The target is a SnoaL-like domain-containing protein from Geminocystaceae.

Target sequence: MPEIINQNNQIINEFLIQKQVAKFADAVNRRDQKEFTSLWLSDGIWELKPPMNINVQGKENIEQTFIQLLNNWEFFVQMAHSGVIEINGNQATARWCMNEIGRDYDGKGFQNFGMYEDQLILQENIWLFIKRTYHFAYIDEPKLSGTAFSLSHIV

Starting binder sequence: MMLFLFRLSRRSRRRRFRGLSPSEARRAFEELAREFREAARENGGKNLYLVDLVLRNHSELLEEAIRNGASEEELAELLDQLDFALRFAMI

Computed backbone of the complex, before any changes:
Amino acid sequence: MPEIINQNNQIINEFLIQKQVAKFADAVNRRDQKEFTSLWLSDGIWELKPPMNINVQGKENIEQTFIQLLNNWEFFVQMAHSGVIEINGNQATARWCMNEIGRDYDGKGFQNFGMYEDQLILQENIWLFIKRTYHFAYIDEPKLSGTAFSLSHIV
Amino acid sequence: MMLFLFRLSRRSRRRRFRGLSPSEARRAFEELAREFREAARENGGKNLYLVDLVLRNHSELLEEAIRNGASEEELAELLDQLDFALRFAMI
Repeated sequence: MPEIINQNNQIINEFLIQKQVAKFADAVNRRDQKEFTSLWLSDGIWELKPPMNINVQGKENIEQTFIQLLNNWEFFVQMAHSGVIEINGNQATARWCMNEIGRDYDGKGFQNFGMYEDQLILQENIWLFIKRTYHFAYIDEPKLSGTAFSLSHIV
Repeated sequence: MMLFLFRLSRRSRRRRFRGLSPSEARRAFEELAREFREAARENGGKNLYLVDLVLRNHSELLEEAIRNGASEEELAELLDQLDFALRFAMI
């Protein structure tokens, strides 16, 4: 039953890739730098397209950027939605609709909708990000009058 | 929502730069760099990493565009993107 075995392998790898994207958002929301950094190939690239034009190369630089970005926010929440995944052997591409919202310590709000475009590689039974590219679809600066609560206590 | 759409449609209304020669673009870049580095230092230095990251990446984009013969309007657009990204880095 080669077709059934191939379907099972496809389903398993799609689940494993979805898990890595879920861990990315989880790490952002709980401010877990160890989890965040573990998702990347050592030479991974984290890129933000215009108007930001940011390109961070290397796992260590990605970790530093993650820490610095989150230190500026009173709260920041990332929501990752179901993605479209294509698997070709030990490599994959994917795209994911994203919603992000945060407020800085001065009360200035930031909200965006965008899409991550991903390249991944299977290495030692773990799917790792080769490159994540964020495409902005919408950016807003809302007034956020609500109360923020930390999620970093959840382990 | 309409208030935020009015502000965010500001890209055409808030364009800070119009047609720049390469020398004008480099000068504008250095002026923005001084402005935002100083602002980050006055804010206790916590934004300096992100400001410097933005400046490095945008410097590479600007110099590549100049080497490739970018139009004066294209150089102005890159400076407007830099200004936006620097304001974001100052959050």

All structures and binding effects described here come from computation, and none has been measured in an experiment.

What does Arg10Lys + Leu50Phe + Leu53Ile do to the starting binder? Predicted binding is far weaker than for this parent, and the mutant cannot be placed reliably on the target. In the parent's helix 3, Leu50 rests against target Gln68 and Leu69, and Leu53 against target Ile54 and Val56, while Arg10 lies in a loop with no lasting contact. A bulky ring or a branch near the backbone may fit poorly where the leucines sit, but the mutations' effects cannot be separated.

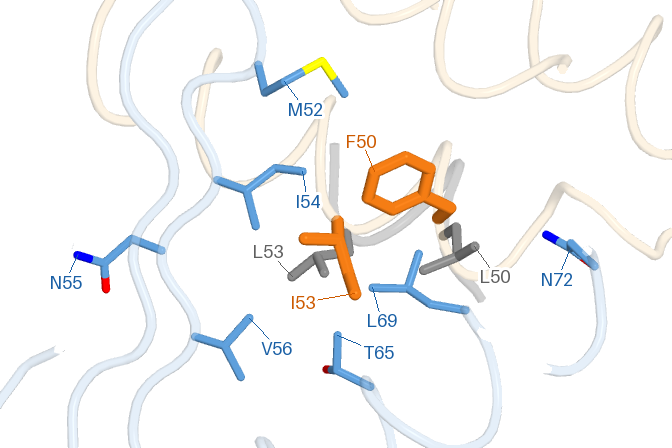
Leu50Phe and Leu53Ile near target Ile54, Val56 and Leu69, with old side chains in gray, new ones in orange and target residues in blue. In every panel, a dashed line is a polar contact in that particular model; some don't hold up in repeat predictions, and the text doesn't count them.

How does His58Asn, in helix 3, compare with the starting binder? It is predicted to weaken binding. The parent's histidine hydrogen-bonds to the backbone of target Met52 and leans on target Asn53. Asparagine bonds to the side chain and backbone of Asn53 instead. The shorter amide stays polar, but its new bonds apparently do not replace the ring and its link to Met52.

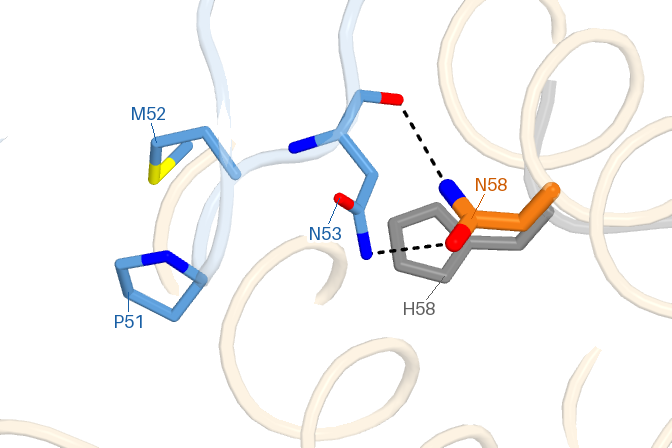
His58Asn with target Pro51, Met52 and Asn53.

What happens when Tyr49Trp enlarges a ring in helix 3? Computed binding goes down. Tyrosine lies along Gln64, Thr65 and Gln68 of a target helix and hydrogen-bonds to Thr65. Tryptophan keeps Gln64 and Gln68 but loses Thr65, the binder moves, and its Leu50 parts from target Gln68. The site seems to suit a single ring tipped with a hydroxyl.

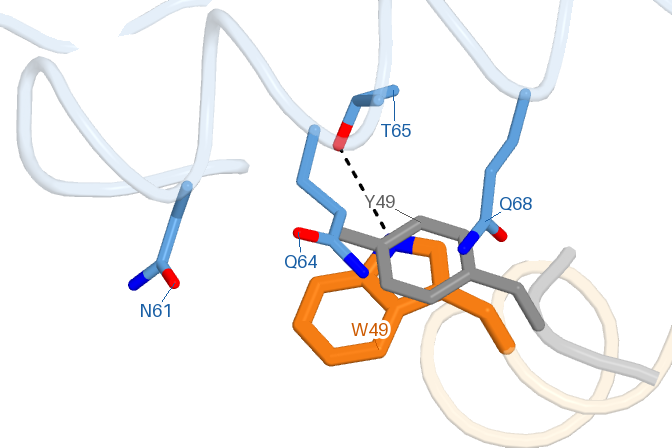
Tyr49Trp with target Gln64, Thr65 and Gln68.

How does Leu8Val + Arg10Glu + His58Leu fare? The mutant underperforms badly in silico, and no dependable bound structure emerges. Binder positions 8 and 10 are loop residues without persistent target contacts in the parent. Leucine at 58 cannot make histidine's side-chain hydrogen bond to the backbone of target Met52. That is a plausible cause, although the loop mutations, one of them a charge reversal, may contribute.

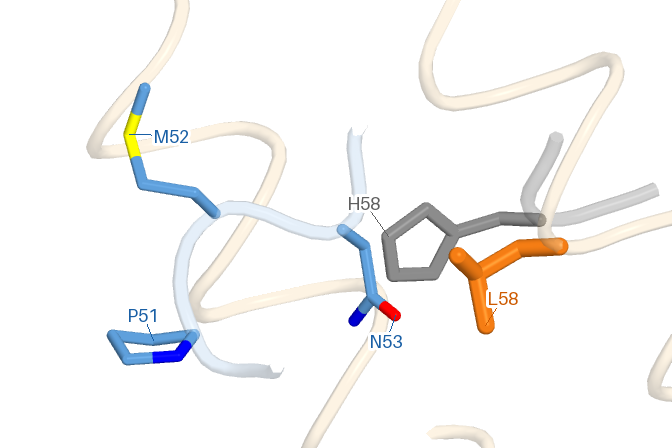
His58Leu with target Pro51, Met52 and Asn53.

What is the effect of Phe84His in helix 4? Predicted binding is much weaker, and the binder's position becomes uncertain. The parent's phenylalanine sits against target Pro51, Met52 and Ile139, all nonpolar. Histidine is smaller and has ring nitrogens that need hydrogen-bond partners, so it probably matches this greasy patch poorly.

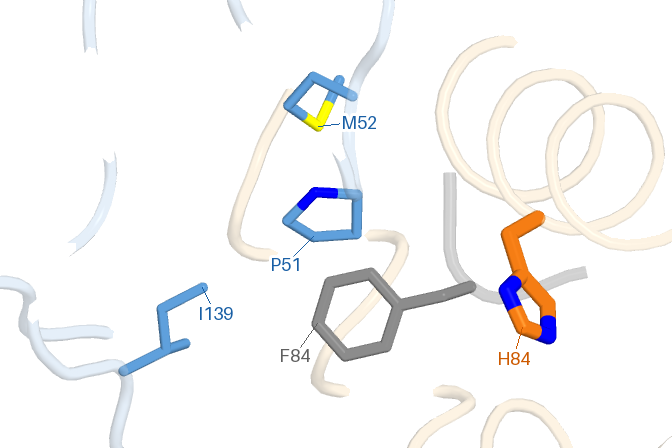
Phe84His with target Pro51, Met52 and Ile139.

How does Tyr49Thr, which puts a hydroxyl on a short side chain, affect the binder? Computed binding drops sharply, leaving no trustworthy model of the complex. Threonine is probably too short to cover target Gln64, Thr65 and Gln68 or to reach tyrosine's hydrogen-bond partner, Thr65. Together with the tryptophan mutant, this suggests that the ring and the placement of its hydroxyl both matter.

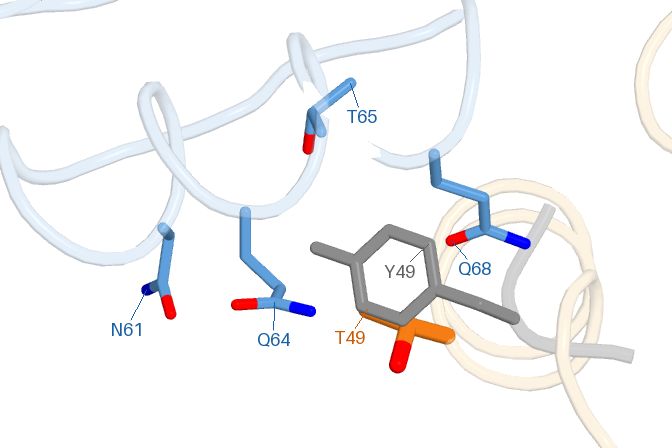
Tyr49Thr with target Asn61, Gln64, Thr65 and Gln68.

What does Phe88Met do near the end of helix 4? It is predicted to strengthen binding, and this mutant becomes the parent. Methionine touches the same target residues as phenylalanine: Met52, Trp73 and Phe110. The contacts therefore do not explain the gain, though a flexible nonpolar chain may settle more easily against those aromatic rings.

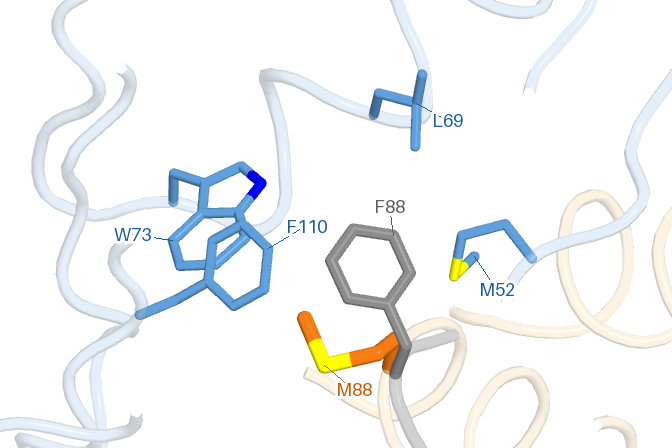
Phe88Met with target Met52, Trp73 and Phe110.

How does the new parent respond to Asn57Gln in helix 3? The mutant is predicted to bind far more weakly. Asparagine touches Ile54 on a target strand and hydrogen-bonds to the backbone of target Asn55. Glutamine keeps both interactions and also lies against Asn55. Elsewhere, binder Asn47 gains a hydrogen bond to target Asn72, but binder Leu53 loses target Val56. The extra methylene may disturb how the helix meets the strand.

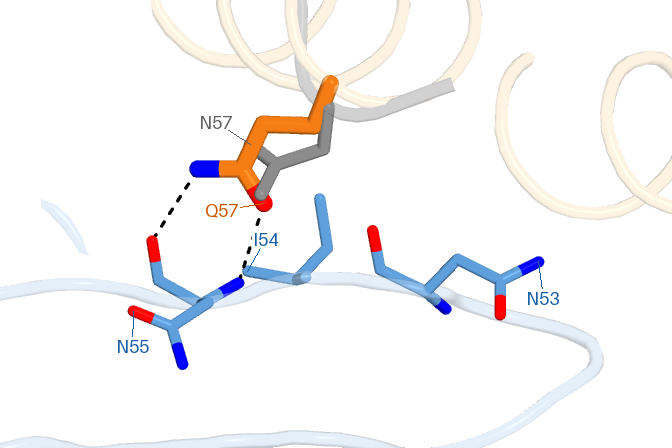
Asn57Gln with target Asn53, Ile54 and Asn55.

What follows from Ile91Ala at the binder's C-terminus? Predicted binding is stronger, so Ala91 joins Met88 in the parent. Isoleucine touches target Asn72, Trp73 and Asp104, and its backbone hydrogen-bonds to Asn72. Alanine stays against Asn72 and Trp73 but gives up that bond and Asp104, while binder Tyr49 gains a hydrogen bond to the backbone of target Asn61. Removing a bulky nonpolar group from beside a charged aspartate may let the binder seat better.

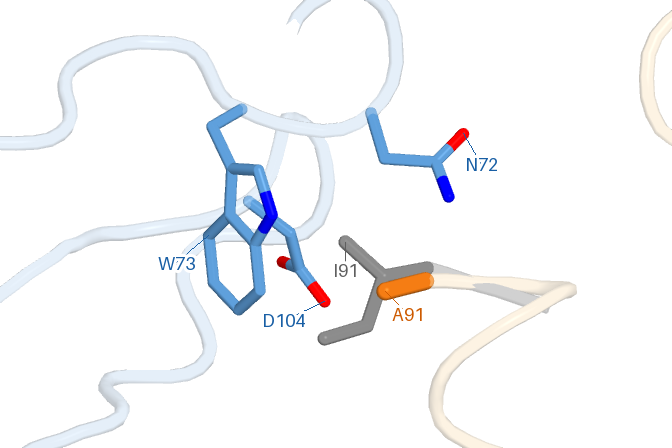
Ile91Ala with target Asn72, Trp73 and Asp104.

What does Asn57Gln do with Ala91 in place? Computed binding goes down, though less steeply than before. Glutamine keeps the hydrogen bond to the backbone of target Asn55, but now rests on that residue instead of target Ile54. Binder Leu53 again loses target Val56, supporting the idea that a longer side chain here disrupts neighbouring nonpolar packing.

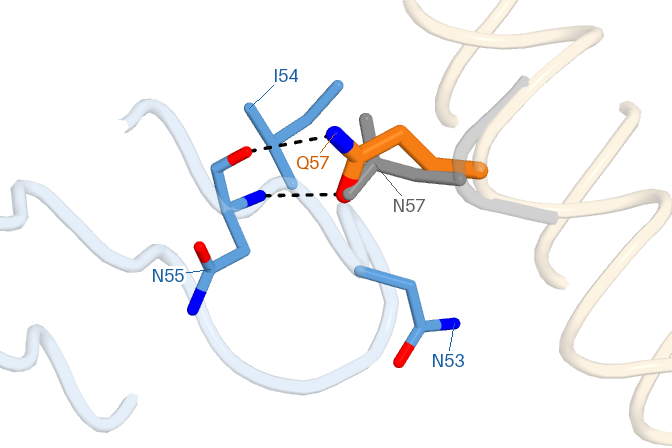
Asn57Gln in the Ala91 parent, with target Ile54 and Asn55.

How does His58Tyr compare with the parent? It underperforms in silico. Tyrosine still touches target Asn53, but its hydrogen bond goes to the backbone of target Pro51 instead of Met52, and the binder is displaced. Binder Asn57 gains contacts with target Asn53 and Asn55, while binder Leu53 and Val54 lose target Ile54, and binder Leu61 loses target Asn53. The longer side chain seems to find its partner at the expense of helix 3's fit.

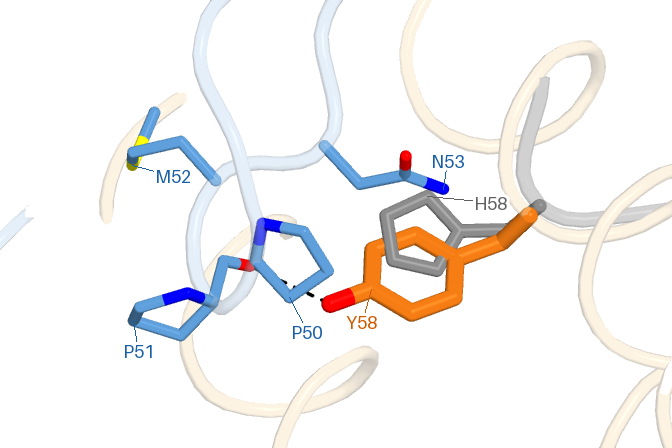
His58Tyr with target Pro51, Met52 and Asn53.

What happens when Asn57Leu swaps an amide for a hydrocarbon of similar size? Predicted binding is weaker. Leucine touches target Ile54 and Asn55, but its side chain cannot hydrogen-bond to the Asn55 backbone. Binder Leu53 also loses target Ile54 and Val56, and binder Tyr49 loses its bond to target Asn61. Similar bulk appears insufficient beside a strand that offers a polar backbone partner.

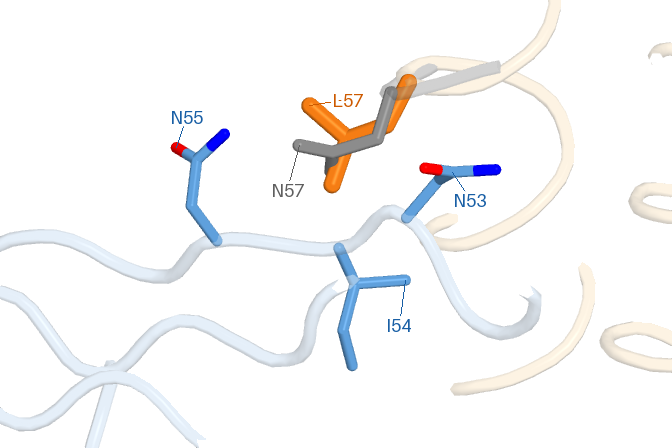
Asn57Leu with target Asn53, Ile54 and Asn55.

What is the result of Leu5Glu + His58Asn + Asp83Glu? The combination is predicted to weaken binding greatly. Binder positions 5, in helix 1, and 83, in helix 4, make no sustained target contact before or after. Asn58 only grazes target Met52 and Asn53, without histidine's hydrogen bond, although binder Asn57 picks up contact with target Asn55. Position 58 is the natural suspect, but effects of the other mutations on the binder's fold cannot be excluded.

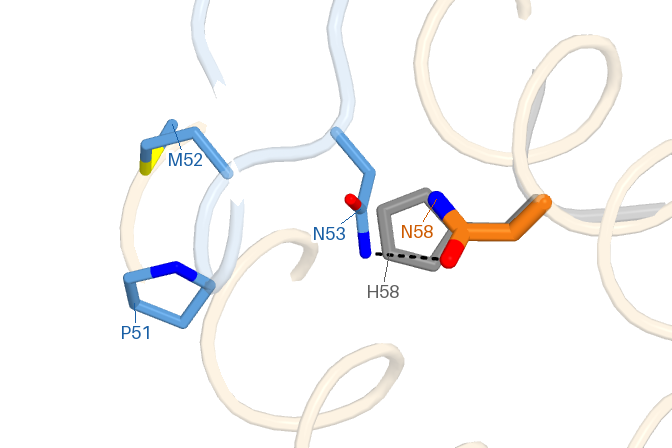
His58Asn from the triple mutant, with target Pro51, Met52 and Asn53.

How does Leu50Val play out in helix 3? Computed binding falls a long way. Valine still reaches target Gln68 and Leu69, but the binder sits differently. Its Tyr49 loses the hydrogen bond to the backbone of target Asn61, and the backbone of its Met88 loses one to target Asn72. Leucine's length may set the spacing from the target helix, so that shortening it is felt across the interface.

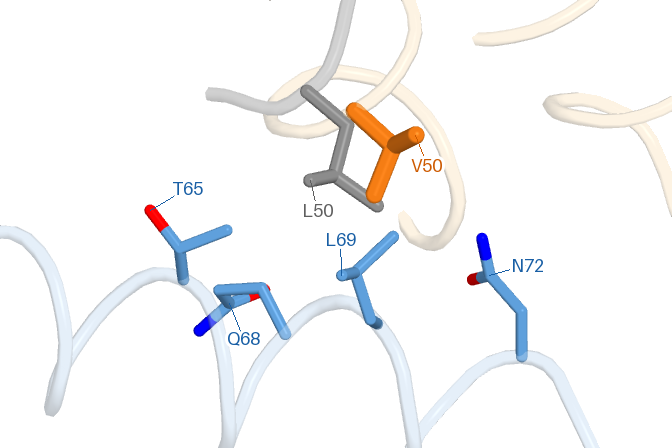
Leu50Val with target Gln68, Leu69 and Asn72.

What does the smaller polar side chain of Asn57Ser do? This mutant is predicted to bind more weakly than the parent. Serine retains both the contact with target Ile54 and the hydrogen bond to the backbone of target Asn55, so the contacts leave the loss unexplained. Asparagine may simply offer the best combination of reach and bonding geometry among the residues tried.

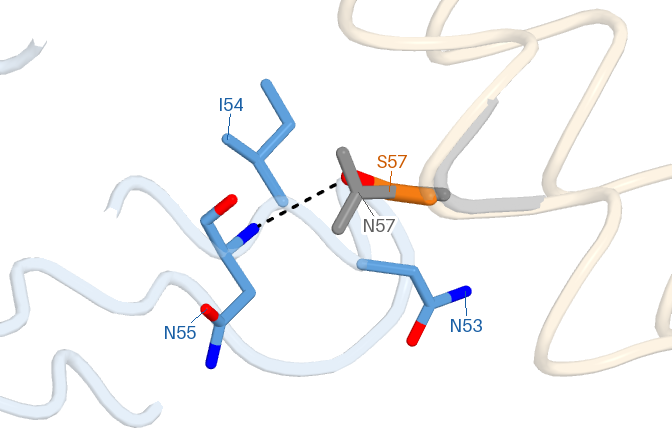
Asn57Ser with target Asn53, Ile54 and Asn55.

How does His58Asn fare alone in the parent carrying Met88 and Ala91? Predicted binding is far weaker. Asparagine hydrogen-bonds to target Asn53, and binder Asn57 gains contact with target Asn55, but histidine's bond to the backbone of target Met52 is gone. This mutation could thus account for the large loss with Leu5Glu + His58Asn + Asp83Glu, without help from either glutamate.

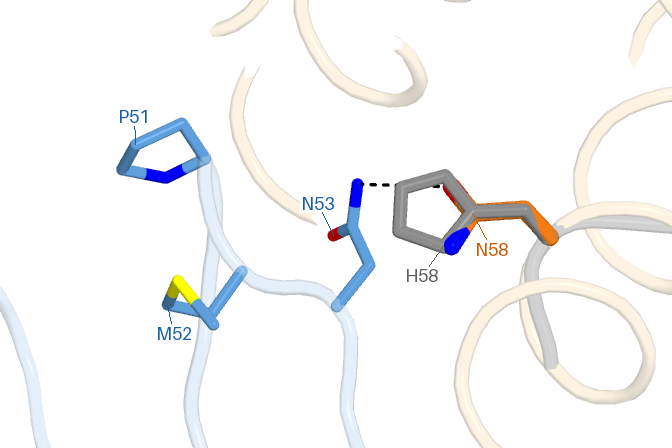
His58Asn as a single mutation, with target Pro51, Met52 and Asn53.

What does Leu48Gln + Phe84Trp + Met88Phe do to the parent? The mutant outperforms it in silico and takes its place. Trp84 keeps phenylalanine's contacts with target Pro51, Met52 and Ile139 and extends to target Phe110. The restored Phe88 touches target Met52, Trp73 and Phe110, without the backbone hydrogen bond that Met88 made to target Asn72. Position 48, in helix 3, has no regular target contact either way, and binder Val54 loses target Ile54. Fuller coverage of the nonpolar patch by tryptophan is a plausible explanation, but no mutant tests it alone.

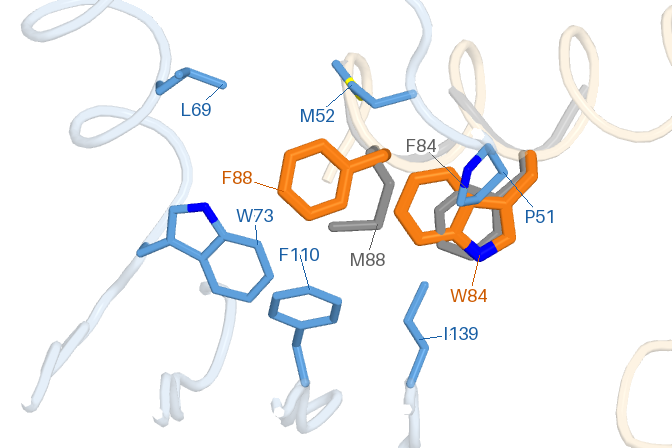
Phe84Trp and Met88Phe with target Pro51, Met52, Trp73, Phe110 and Ile139.

How does Leu61Tyr + Gln81Gly + Trp84Tyr compare with this parent? It is predicted to bind much more weakly. In helix 3, Tyr61 keeps leucine's contact with target Asn53 and adds target Pro50. In helix 4, Gln81 lies against target Pro50 and Pro51 and hydrogen-bonds to target Asn53, whereas glycine only brushes Pro51. Tyr84 keeps target Pro51 and Met52 but loses Phe110 and Ile139. Binder Val54 and Asn57 gain contacts with target Ile54 and Asn55, respectively. The losses along helix 4 probably dominate, and glycine may also loosen that helix, but the individual effects are unknown.

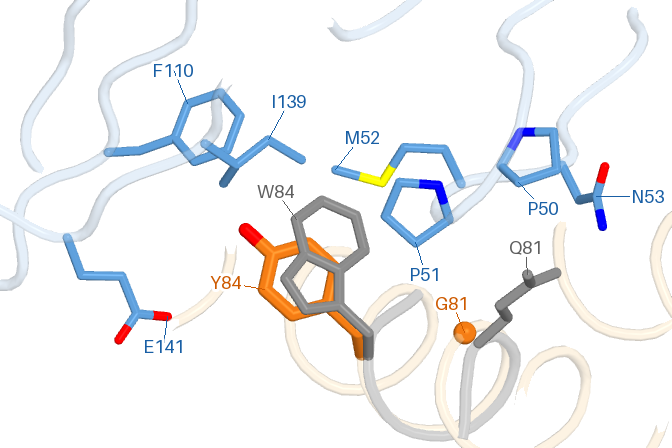
Gln81Gly and Trp84Tyr with target Pro50, Pro51, Asn53, Phe110 and Ile139.

The best design overall differs from the start by Leu48Gln + Phe84Trp + Ile91Ala, with position 88 back at phenylalanine. Its predicted binding is far stronger than the starting binder's, and its interface is modelled with confidence.

Final binder sequence: MMLFLFRLSRRSRRRRFRGLSPSEARRAFEELAREFREAARENGGKNQYLVDLVLRNHSELLEEAIRNGASEEELAELLDQLDWALRFAMA

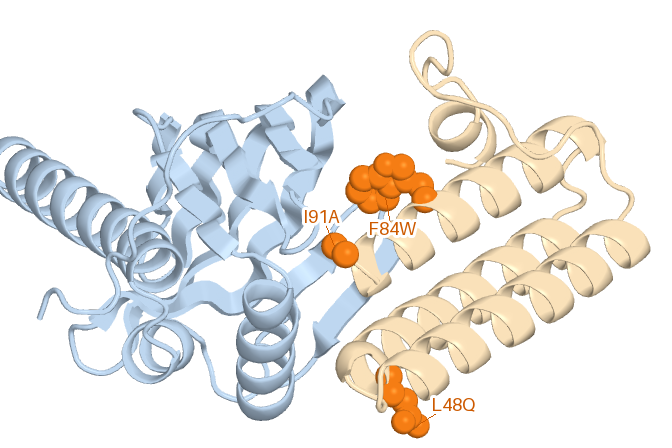
The whole final complex, with the target in pale blue, the binder in pale orange and side chains that differ from the start as orange spheres.

The predictions favor a binder that meets this target with helices 3 and 4. Against the target helix, they favor Tyr49, whose ring covers target Gln64, Thr65 and Gln68 and which hydrogen-bonds to Thr65 and the Asn61 backbone, together with Leu50 on target Gln68 and Leu69. Along the target strand and adjoining loop, they favor Leu53 on target Ile54 and Val56, Asn57 bonded to the target's Asn55 backbone, and His58 bonded to its Met52 backbone. Every replacement tried at binder positions 49, 50, 57 and 58 gives weaker predicted binding, even when the new residue also makes a hydrogen bond.

On helix 4, the predictions favor large hydrophobic side chains over target Pro51, Met52, Trp73, Phe110 and Ile139: tryptophan or phenylalanine at binder position 84, and methionine or phenylalanine at 88. Binder Gln81 adds a polar link to target Asn53, though it is never tested alone, and the small Ala91 is favored over isoleucine beside target Asn72 and Trp73. The changes to avoid are a small polar ring on the hydrophobic patch, loss of the hydrogen bonds to the target backbone, and side chains whose altered length moves helix 3 out of its seat.